The target is a bacterial adenylyl-sulfate kinase.

Target sequence: MIRGKSRNVDQLREGEVDTSPSRPKSSNVVWEQEGISLAQREERNGHKAAVLWFTGLSGSGKSTIAKKLEQRLFADGVHTTYLDGDNLRHGLNGDLGFSSADRQENIRRASELAKLSFAHGNVTLACFISPFTADRRFARGLVPDGRFLEIYVKCDLDVVKRRDTKGFYAKAIAGEIADFTGISSPYEEPENAELVVETDIQSVDEIVEQILAALYERGILPNK

Starting minibinder sequence: MTKAQLVIYWAETFLRDDELQEFLEKLFERLKAKKKEGGSVTEEDLFEIGKEVLKENFPDVAPQ

Folding the sequences together gives this model.
């Protein structure tokens, strides 16, 4: 229907979720008016919805930070959704294989699920390496301005290698294969993440407090 | 991404840290064994062996 959604993402009103269809059968589809608005859900919940997208290398601490943060949010009565590759693999993404297209589809489905969870009033925590800027930009584009927080979980590669056997085996495997280009995937470092946290310098508790502060500052959590 | 990068990326995405360590250990041992068997070892070998290790040891997360 609306290619005109209209005013575009940067013009969306607070609390309004863009529900305009991008479905294959656009000409015959009529959008059904949703019964409960996001604003109504947020009023009942006592907090706003958001998507916290944790990006970073394997072993950087994304999952540890996100799970600790979720415990803190849950204790305060915040409605949360936690997404990572593992929990999606056991159902929604069980059909995906090992291709580059499957990698991209995994992130696309995670992004759409985050959008759906957001529309239901949840603070969604999504943990994915998500190495390419284009994939992170796609996820961001599904959520209104101010409600998507990209959190780059950065860790010094030397620290990660010392604490993680992956670096040991990456070097050992490279030694067994002639003309080897290496097993490390490219990672396009975020340039405009809302937060950059550094697990080799900061404690998990310090990082969780930093993220909570950002949620209060942005009005997602109610101020005291 | 290369095929070798993809199978490692897949393991990194779906396996817990302890599982990822086990995966890498088994992959390395299988690659060493293949090399000693009198063959060179290639990135395609890494990809195929990586898939086998996932299916054999982590069937809940391996593709069918």
């Amino acid at each position: 229907m609306i290619r005109g959604k209209s005013r575009n993402v940067d013009q969306l009103r607070e609390g309004e979720v863009d529900t305009s269809p991008s479905r294959p059968k656009s000409s015959n589809v009529v959008w059904e008016q949703e019964g409960i608005s996001l604003a109504q859900r947020e009023e009942r919940n006592g907090h706003k919805a958001a998507v916290l997208w944790f990006t970073g290398l394997s072993g950087s601490g994304k999952s540890t930070i996100a799970k600790k943060l979720e415990q803190r949010l849950f204790a305060d009565g915040v409605h949360t959704t936690y997404l990572d590759g593992d929990n999606l693999r056991h159902g929604l993404n069980g059909d995906l294989g090992f291709s580059s297209a499957d990698r991209q589809e995994n992130i696309r489905r995670a992004s759409e699920l985050a959008k759906l969870s957001f529309a239901h009033g949840n603070v969604t925590l999504a943990c994915f390496i998500s190495p390419f800027t284009a994939d992170r930009r796609f996820a961001r584009g599904l959520v209104p301005d101010g409600r998507f927080l990209e959190i780059y979980v950065k860790c010094d590669l030397d620290v990660v290698k010392r604490r993680d056997t992956k670096g040991f085996y990456a070097k050992a495997i490279a030694g067994e294969i002639a003309d080897f280009t290496g097993i490390s995937s490219p990672y396009e470092e975020p340039e405009n993440a809302e937060l950059v946290v550094e697990t080799d310098i900061q404690s998990v508790d310090e990082i969780v407090e930093q993220i909570l502060a950002a949620l209060y500052e942005r009005g997602i959590l109610p101020n005291k | 991404m290369t095929k070798a990068q993809l199978v490692i990326y897949w393991a990194e995405t779906f396996l817990r840290d302890d599982e990822l360590q086990e995966f890498l250990e088994k992959l390395f041992e299988r690659l060493k064994a293949k090399k000693k068997e009198g063959g060179s070892v290639t990135e395609e070998d890494l990809f195929e062996i990586g898939k086998e290790v996932l299916k054999e040891n982590f069937p809940d997360v391996a593709p069918q």

All structures and binding outcomes here are computed predictions, and none comes from an experiment.

## Candidate 1: position 8

Q: Is a gain, a loss or no change predicted from the binder replacement Ile8→Asp?

A: A large loss, so the starting sequence remains the working design. Ile8, in the binder's first helix, rests against target Ile183. With aspartate there, the binder has no reliable modelled placement. A charged group is probably a poor substitute in this hydrophobic pairing, because shedding its surrounding water is costly.

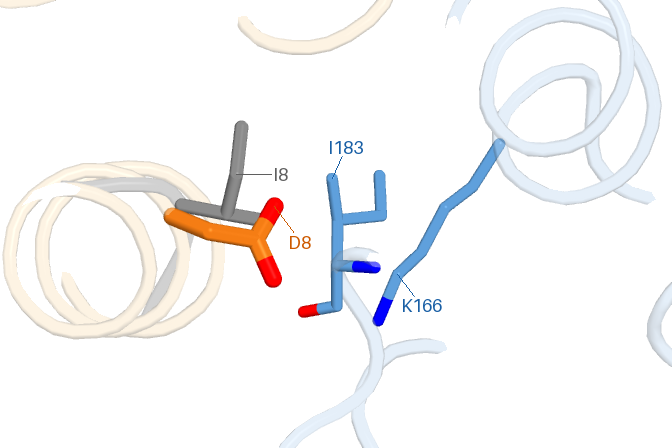
Ile8→Asp is overlaid on the earlier pose, with the old side chain in gray, the new one in orange, and target Lys166 and Ile183 in blue. Each close-up shows one of several predicted models, with close polar atoms joined by dashes; the description keeps to bonds found in a majority of the models.

## Candidate 2: position 14

Q: Is the Phe14→Asn variant predicted to be a poorer binder than the working design?

A: Yes, a far poorer one, and it is set aside. The ring of Phe14, also in the first helix, lies against target Gly85, Arg89 and Asn106. The variant yields no dependable complex to inspect. Although arginine and asparagine are polar, their flat groups can pack against a ring, and a small amide likely cannot supply that surface.

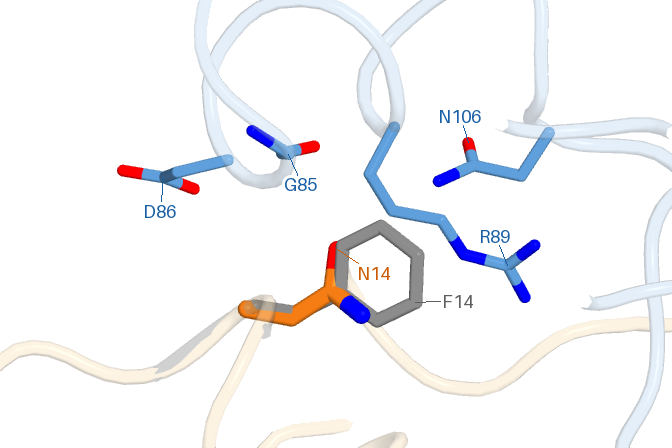
Phe14→Asn is overlaid on the earlier pose beside target Gly85, Asp86, Arg89 and Asn106.

## Candidate 3: positions 54 and 63

Q: Is the target expected to be bound less tightly after Leu54→Arg + Pro63→Arg?

A: Yes, much less tightly, and neither replacement is kept. Leu54 in the binder's third helix touches target Phe98, while Pro63 in its tail meets target Arg89, Gly97 and Phe98. The variant cannot be placed with confidence. Long, positive side chains may disturb this packing or repel target Arg89, but their separate effects are unknown.

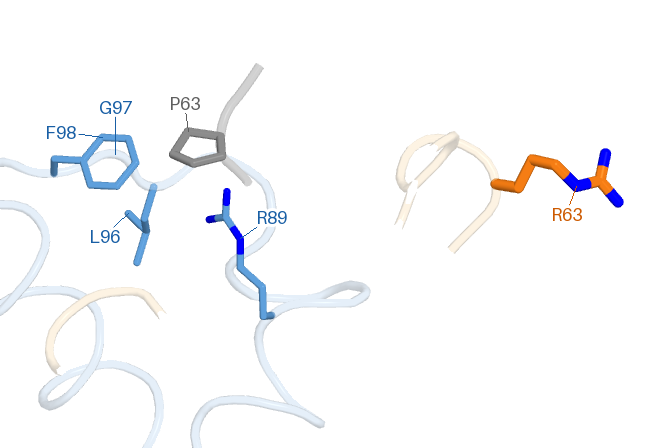
Pro63→Arg is overlaid on the earlier pose near target Arg89, Leu96, Gly97 and Phe98.

## Candidate 4: position 28

Q: Does Phe28→Val bring a gain, a loss or no change in predicted binding?

A: Essentially no change, and the working design stays. Phe28, in the binder's second helix, touches target Tyr169, Ala172, Ile173 and Glu176. Valine reaches only Ala172 and Ile173. A smaller hydrophobic group appears sufficient here, though new contacts from binder Trp10 to target Asp102 and Arg103 may offset what is lost.

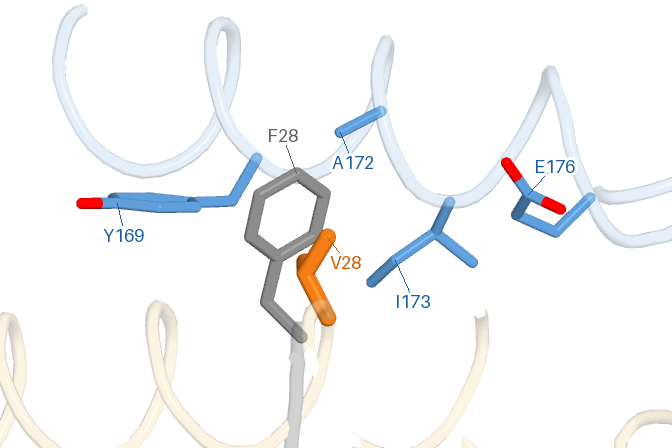
Phe28→Val is shown with target Tyr169, Ala172, Ile173 and Glu176.

## Candidate 5: position 10

Q: Is the Trp10→Val variant modelled as a poorer binder than the working design?

A: Yes, a poorer binder, so it is dropped. Trp10 in the first helix lies against target Arg89, Gly97 and Phe98 and hydrogen-bonds to the Gly97 backbone. Valine retains only Phe98. The backbone hydrogen bonds from binder Val61 and Ala62 to target Arg89 also disappear. Valine seems too small for this site, and a new salt bridge from binder Glu19 to that arginine does not make up the difference.

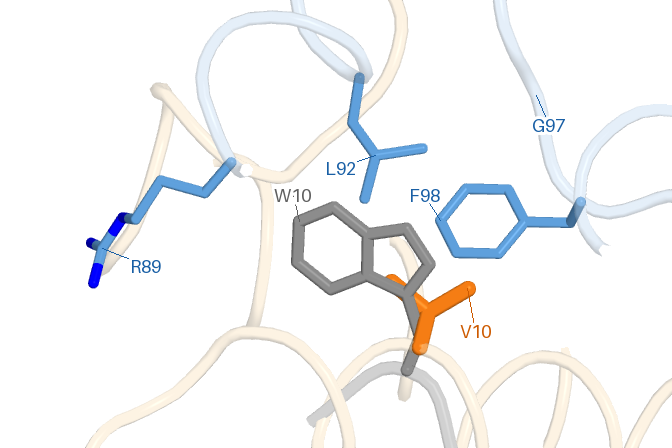
Trp10→Val is shown with target Arg89, Leu92, Gly97 and Phe98.

## Candidate 6: position 43

Q: Will the target be bound less tightly after Glu43→Ile?

A: No, about equally tightly in the prediction, and the working design is unchanged. Glu43, in the binder's third helix, touches target Phe180 and hydrogen-bonds to the backbone and side chain of target Thr181. Isoleucine keeps the Phe180 contact and gives up those bonds, which suggests that they add little. Hydrogen bonds can be worth little when water would serve as well.

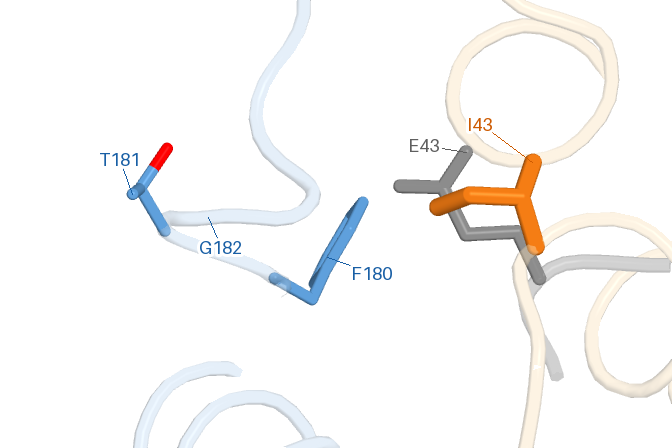
Glu43→Ile is shown with target Phe180, Thr181 and Gly182.

## Candidate 7: position 13

Q: Gain, loss or no change from Thr13→Glu?

A: A predicted gain, and this becomes the working design. Thr13, in the first helix, only grazes target Gly85, Asp86, Asn106 and Ile129. The longer glutamate packs against target Phe128 and Ile129 and hydrogen-bonds to the Ile129 backbone. Its reach probably lets it fill underused space while giving its carboxylate a polar partner.

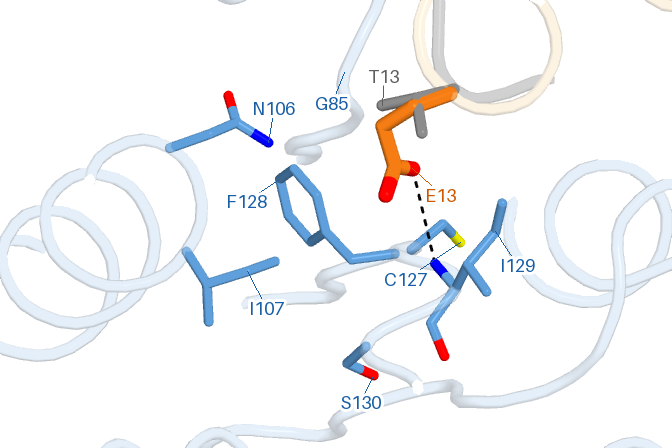
Thr13→Glu is shown with target residues including Gly85, Asn106, Phe128 and Ile129.

## Candidate 8: positions 16 and 28

Q: Is the Arg16→Ser + Phe28→Ile variant expected to be a poorer binder than the working design?

A: No, a roughly equivalent one, and it is not carried forward. Binder Arg16, in the loop after the first helix, forms a salt bridge with target Asp86, whereas serine makes no lasting contact. Binder Ile28 keeps the packing against target Tyr169, Ala172 and Ile173 but loses Glu176. The salt bridge seems dispensable, although paired replacements can mask each other's effects.

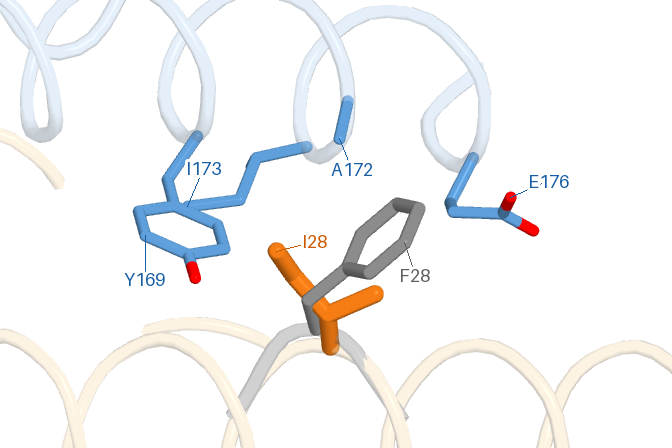
Phe28→Ile is shown with target Tyr169, Ala172, Ile173 and Glu176.

## Candidate 9: position 10

Q: Is the target predicted to be bound less tightly after Trp10→Phe?

A: No, more tightly, and Phe10 joins Glu13 in the working design. Just before this replacement, binder Trp10 touches target Phe98 and Asp102, a different set from the one it had at the start. Phenylalanine lies against target Arg89, Gly97 and Phe98, and binder Leu6 also gains contact with Phe98. Given the loss with valine, the site seems to favor an aromatic ring, with the more compact one fitting better.

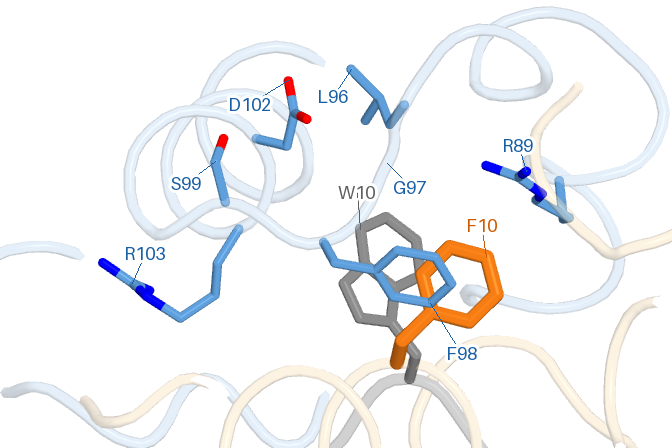
Trp10→Phe is shown with target residues including Arg89, Gly97, Phe98 and Asp102.

## Candidate 10: position 9

Q: Is the computed effect of Tyr9→Gln a gain, a loss or no change?

A: A large loss, so tyrosine stays. Tyr9 in the first helix packs against target Arg103 and Ile129. Glutamine keeps Arg103 and picks up target Ser185, but leaves Ile129. Binder Glu13 also loses contact with target Phe128. The ring may hold this part of the interface together, and a new salt bridge between binder Glu12 and target Lys166 does not compensate.

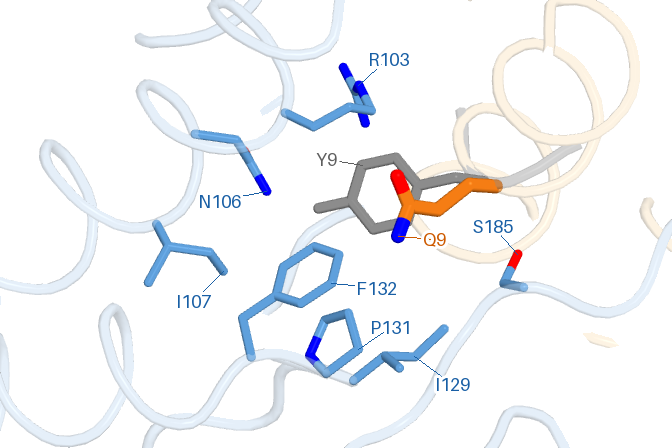
Tyr9→Gln is shown with target residues including Arg103, Asn106, Ile129 and Ser185.

## Candidate 11: position 54

Q: Does Leu54→Pro make a poorer predicted binder than the working design?

A: Yes, a much poorer one, and it is discarded. Binder Leu54 rests on target Phe98, and with proline no trustworthy bound arrangement emerges. Proline lacks the backbone NH needed for helical hydrogen bonding, so it may distort the third helix as well as remove leucine's packing.

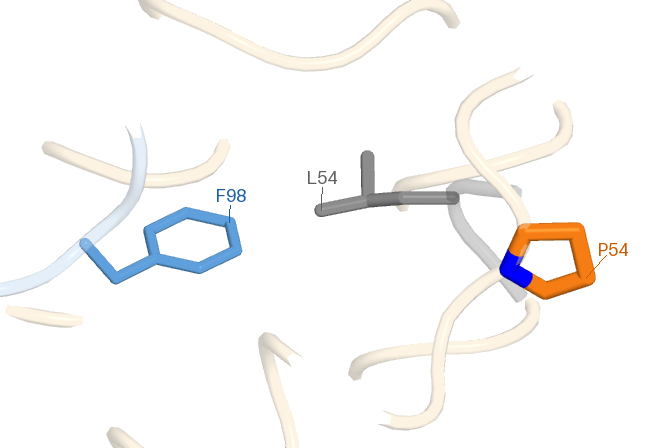
Leu54→Pro is overlaid on the earlier pose beside target Phe98.

## Candidate 12: position 43

Q: Will modelled binding be less tight after Glu43→Met?

A: No, about equally tight, and the working design stands. At this stage binder Glu43 simply leans on target Phe180, and methionine does the same. Together with the isoleucine result, this suggests that the position does not need a negative charge.

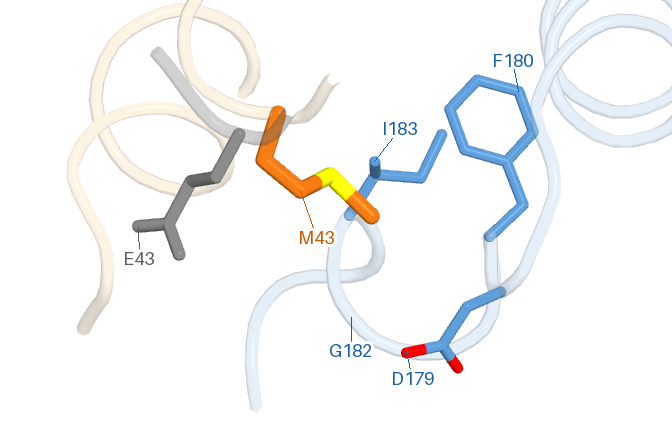
Glu43→Met is shown with target Asp179, Phe180, Gly182 and Ile183.

## Candidate 13: positions 43 and 46

Q: Gain, loss or no change from Glu43→Asp + Leu46→Ile?

A: A predicted gain, and both replacements enter the working design. Beforehand, both third-helix residues touch target Phe180, and Leu46 also meets target Ile183. Afterward, Asp43 only brushes Ile183, while Ile46 sits against target Thr181.

The binder also shifts on the target. Its Ala4 reaches target Ile183, its Gln5 meets target Pro186, and its Tyr9 hydrogen-bonds to target Asn106, while other contacts, such as binder Leu24 with target Tyr169, are lost. The benefit may come from this new seating, and neither replacement can be credited alone.

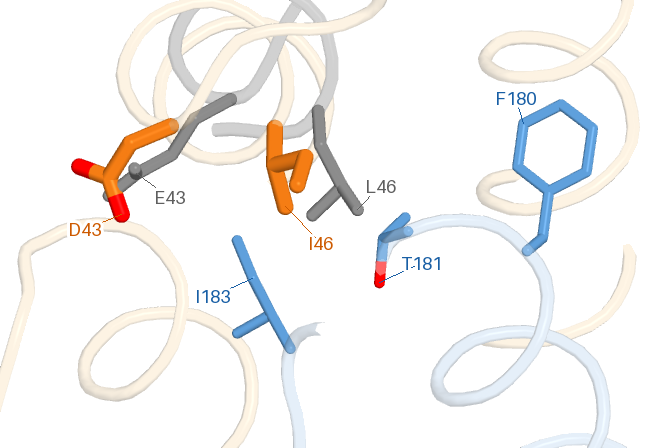
Glu43→Asp + Leu46→Ile is shown with target Phe180, Thr181 and Ile183.

## Candidate 14: position 5

Q: Is the Gln5→Glu variant computed to be a poorer binder than the working design?

A: Yes, a poorer binder, so glutamine is retained. Gln5, early in the first helix, touches target Pro186 and hydrogen-bonds to the backbone of target Ser184. Glutamate preserves the packing but loses the bond. The likely reason is that glutamine's amide can donate a hydrogen bond to a backbone carbonyl, which the similarly shaped carboxylate cannot.

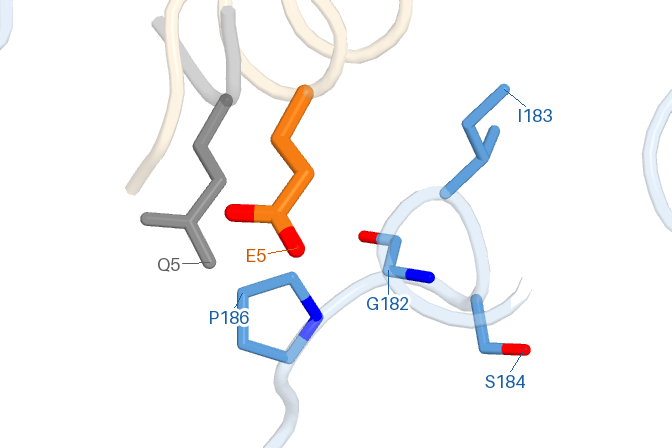
Gln5→Glu is shown with target Gly182, Ile183, Ser184 and Pro186.

## Candidate 15: positions 7 and 20

Q: Is the target expected to be held less tightly after Val7→Leu + Leu20→Ala?

A: Yes, less tightly, and the pair is not kept. In the first helix, Leu7 touches target Phe98 just as valine does. In the second, Leu20 packs against target Ala170, whereas alanine only skims target Ser58. The binder shifts, separating its Phe10 from target Arg89 and its Leu6 from target Phe98. Extra bulk at position 7, lost bulk at position 20, or both could be responsible.

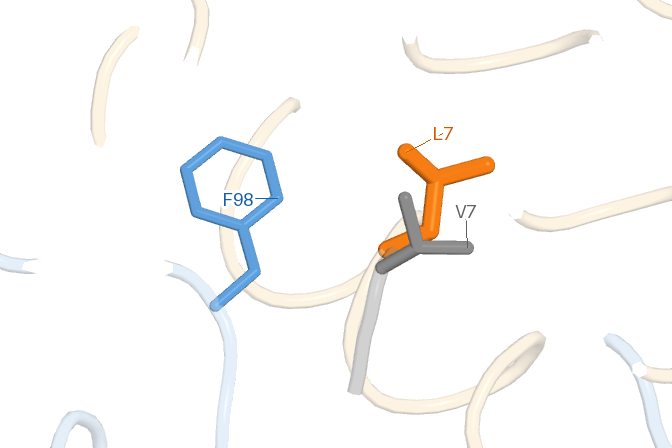
Val7→Leu is shown with target Phe98.

## What the predictions favor

The best design is candidate 13, which carries Trp10→Phe + Thr13→Glu + Glu43→Asp + Leu46→Ile. It is predicted to bind far better than the start, with a confidently modelled interface.

Final sequence: MTKAQLVIYFAEEFLRDDELQEFLEKLFERLKAKKKEGGSVTDEDIFEIGKEVLKENFPDVAPQ

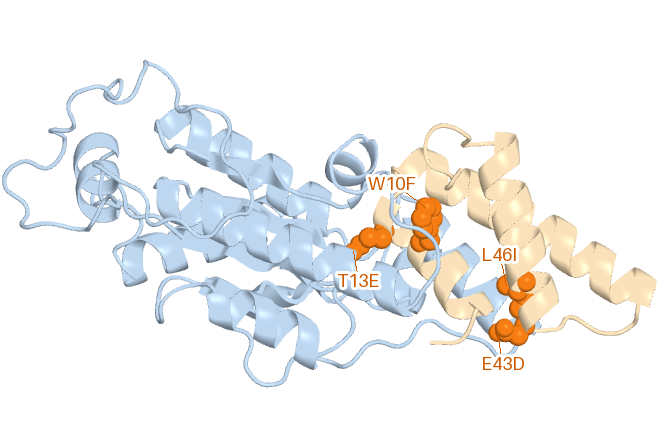
The whole final complex shows the target in pale blue and the binder in pale orange, with side chains that differ from the start as orange spheres.

The predictions favor an interface built around the binder's first helix. It carries aromatic rings at Tyr9, against target Arg103 and Ile129, and at Phe10 and Phe14, around target Arg89. Its polar side chains do well when matched to the target's backbone: Glu13 reaching Ile129, and Gln5 as a likely donor to Ser184.

Around target Phe98, the models favor keeping the nonpolar group of binder Leu6, Val7, Phe10, Phe47, Leu54 and Pro63, although not every member is tested alone. Binder Asp43 and Ile46 are favored as a pair. Before that pair shifts the pose, position 28 tolerates smaller hydrophobic residues and position 43 tolerates uncharged ones.

The predictions argue against trading the rings at binder positions 9, 10 and 14 for smaller nonaromatic side chains, placing a negative charge at 5 or 8, or putting proline at 54. They also disfavor arginines at 54 and 63 together, and enlarging position 7 while trimming position 20.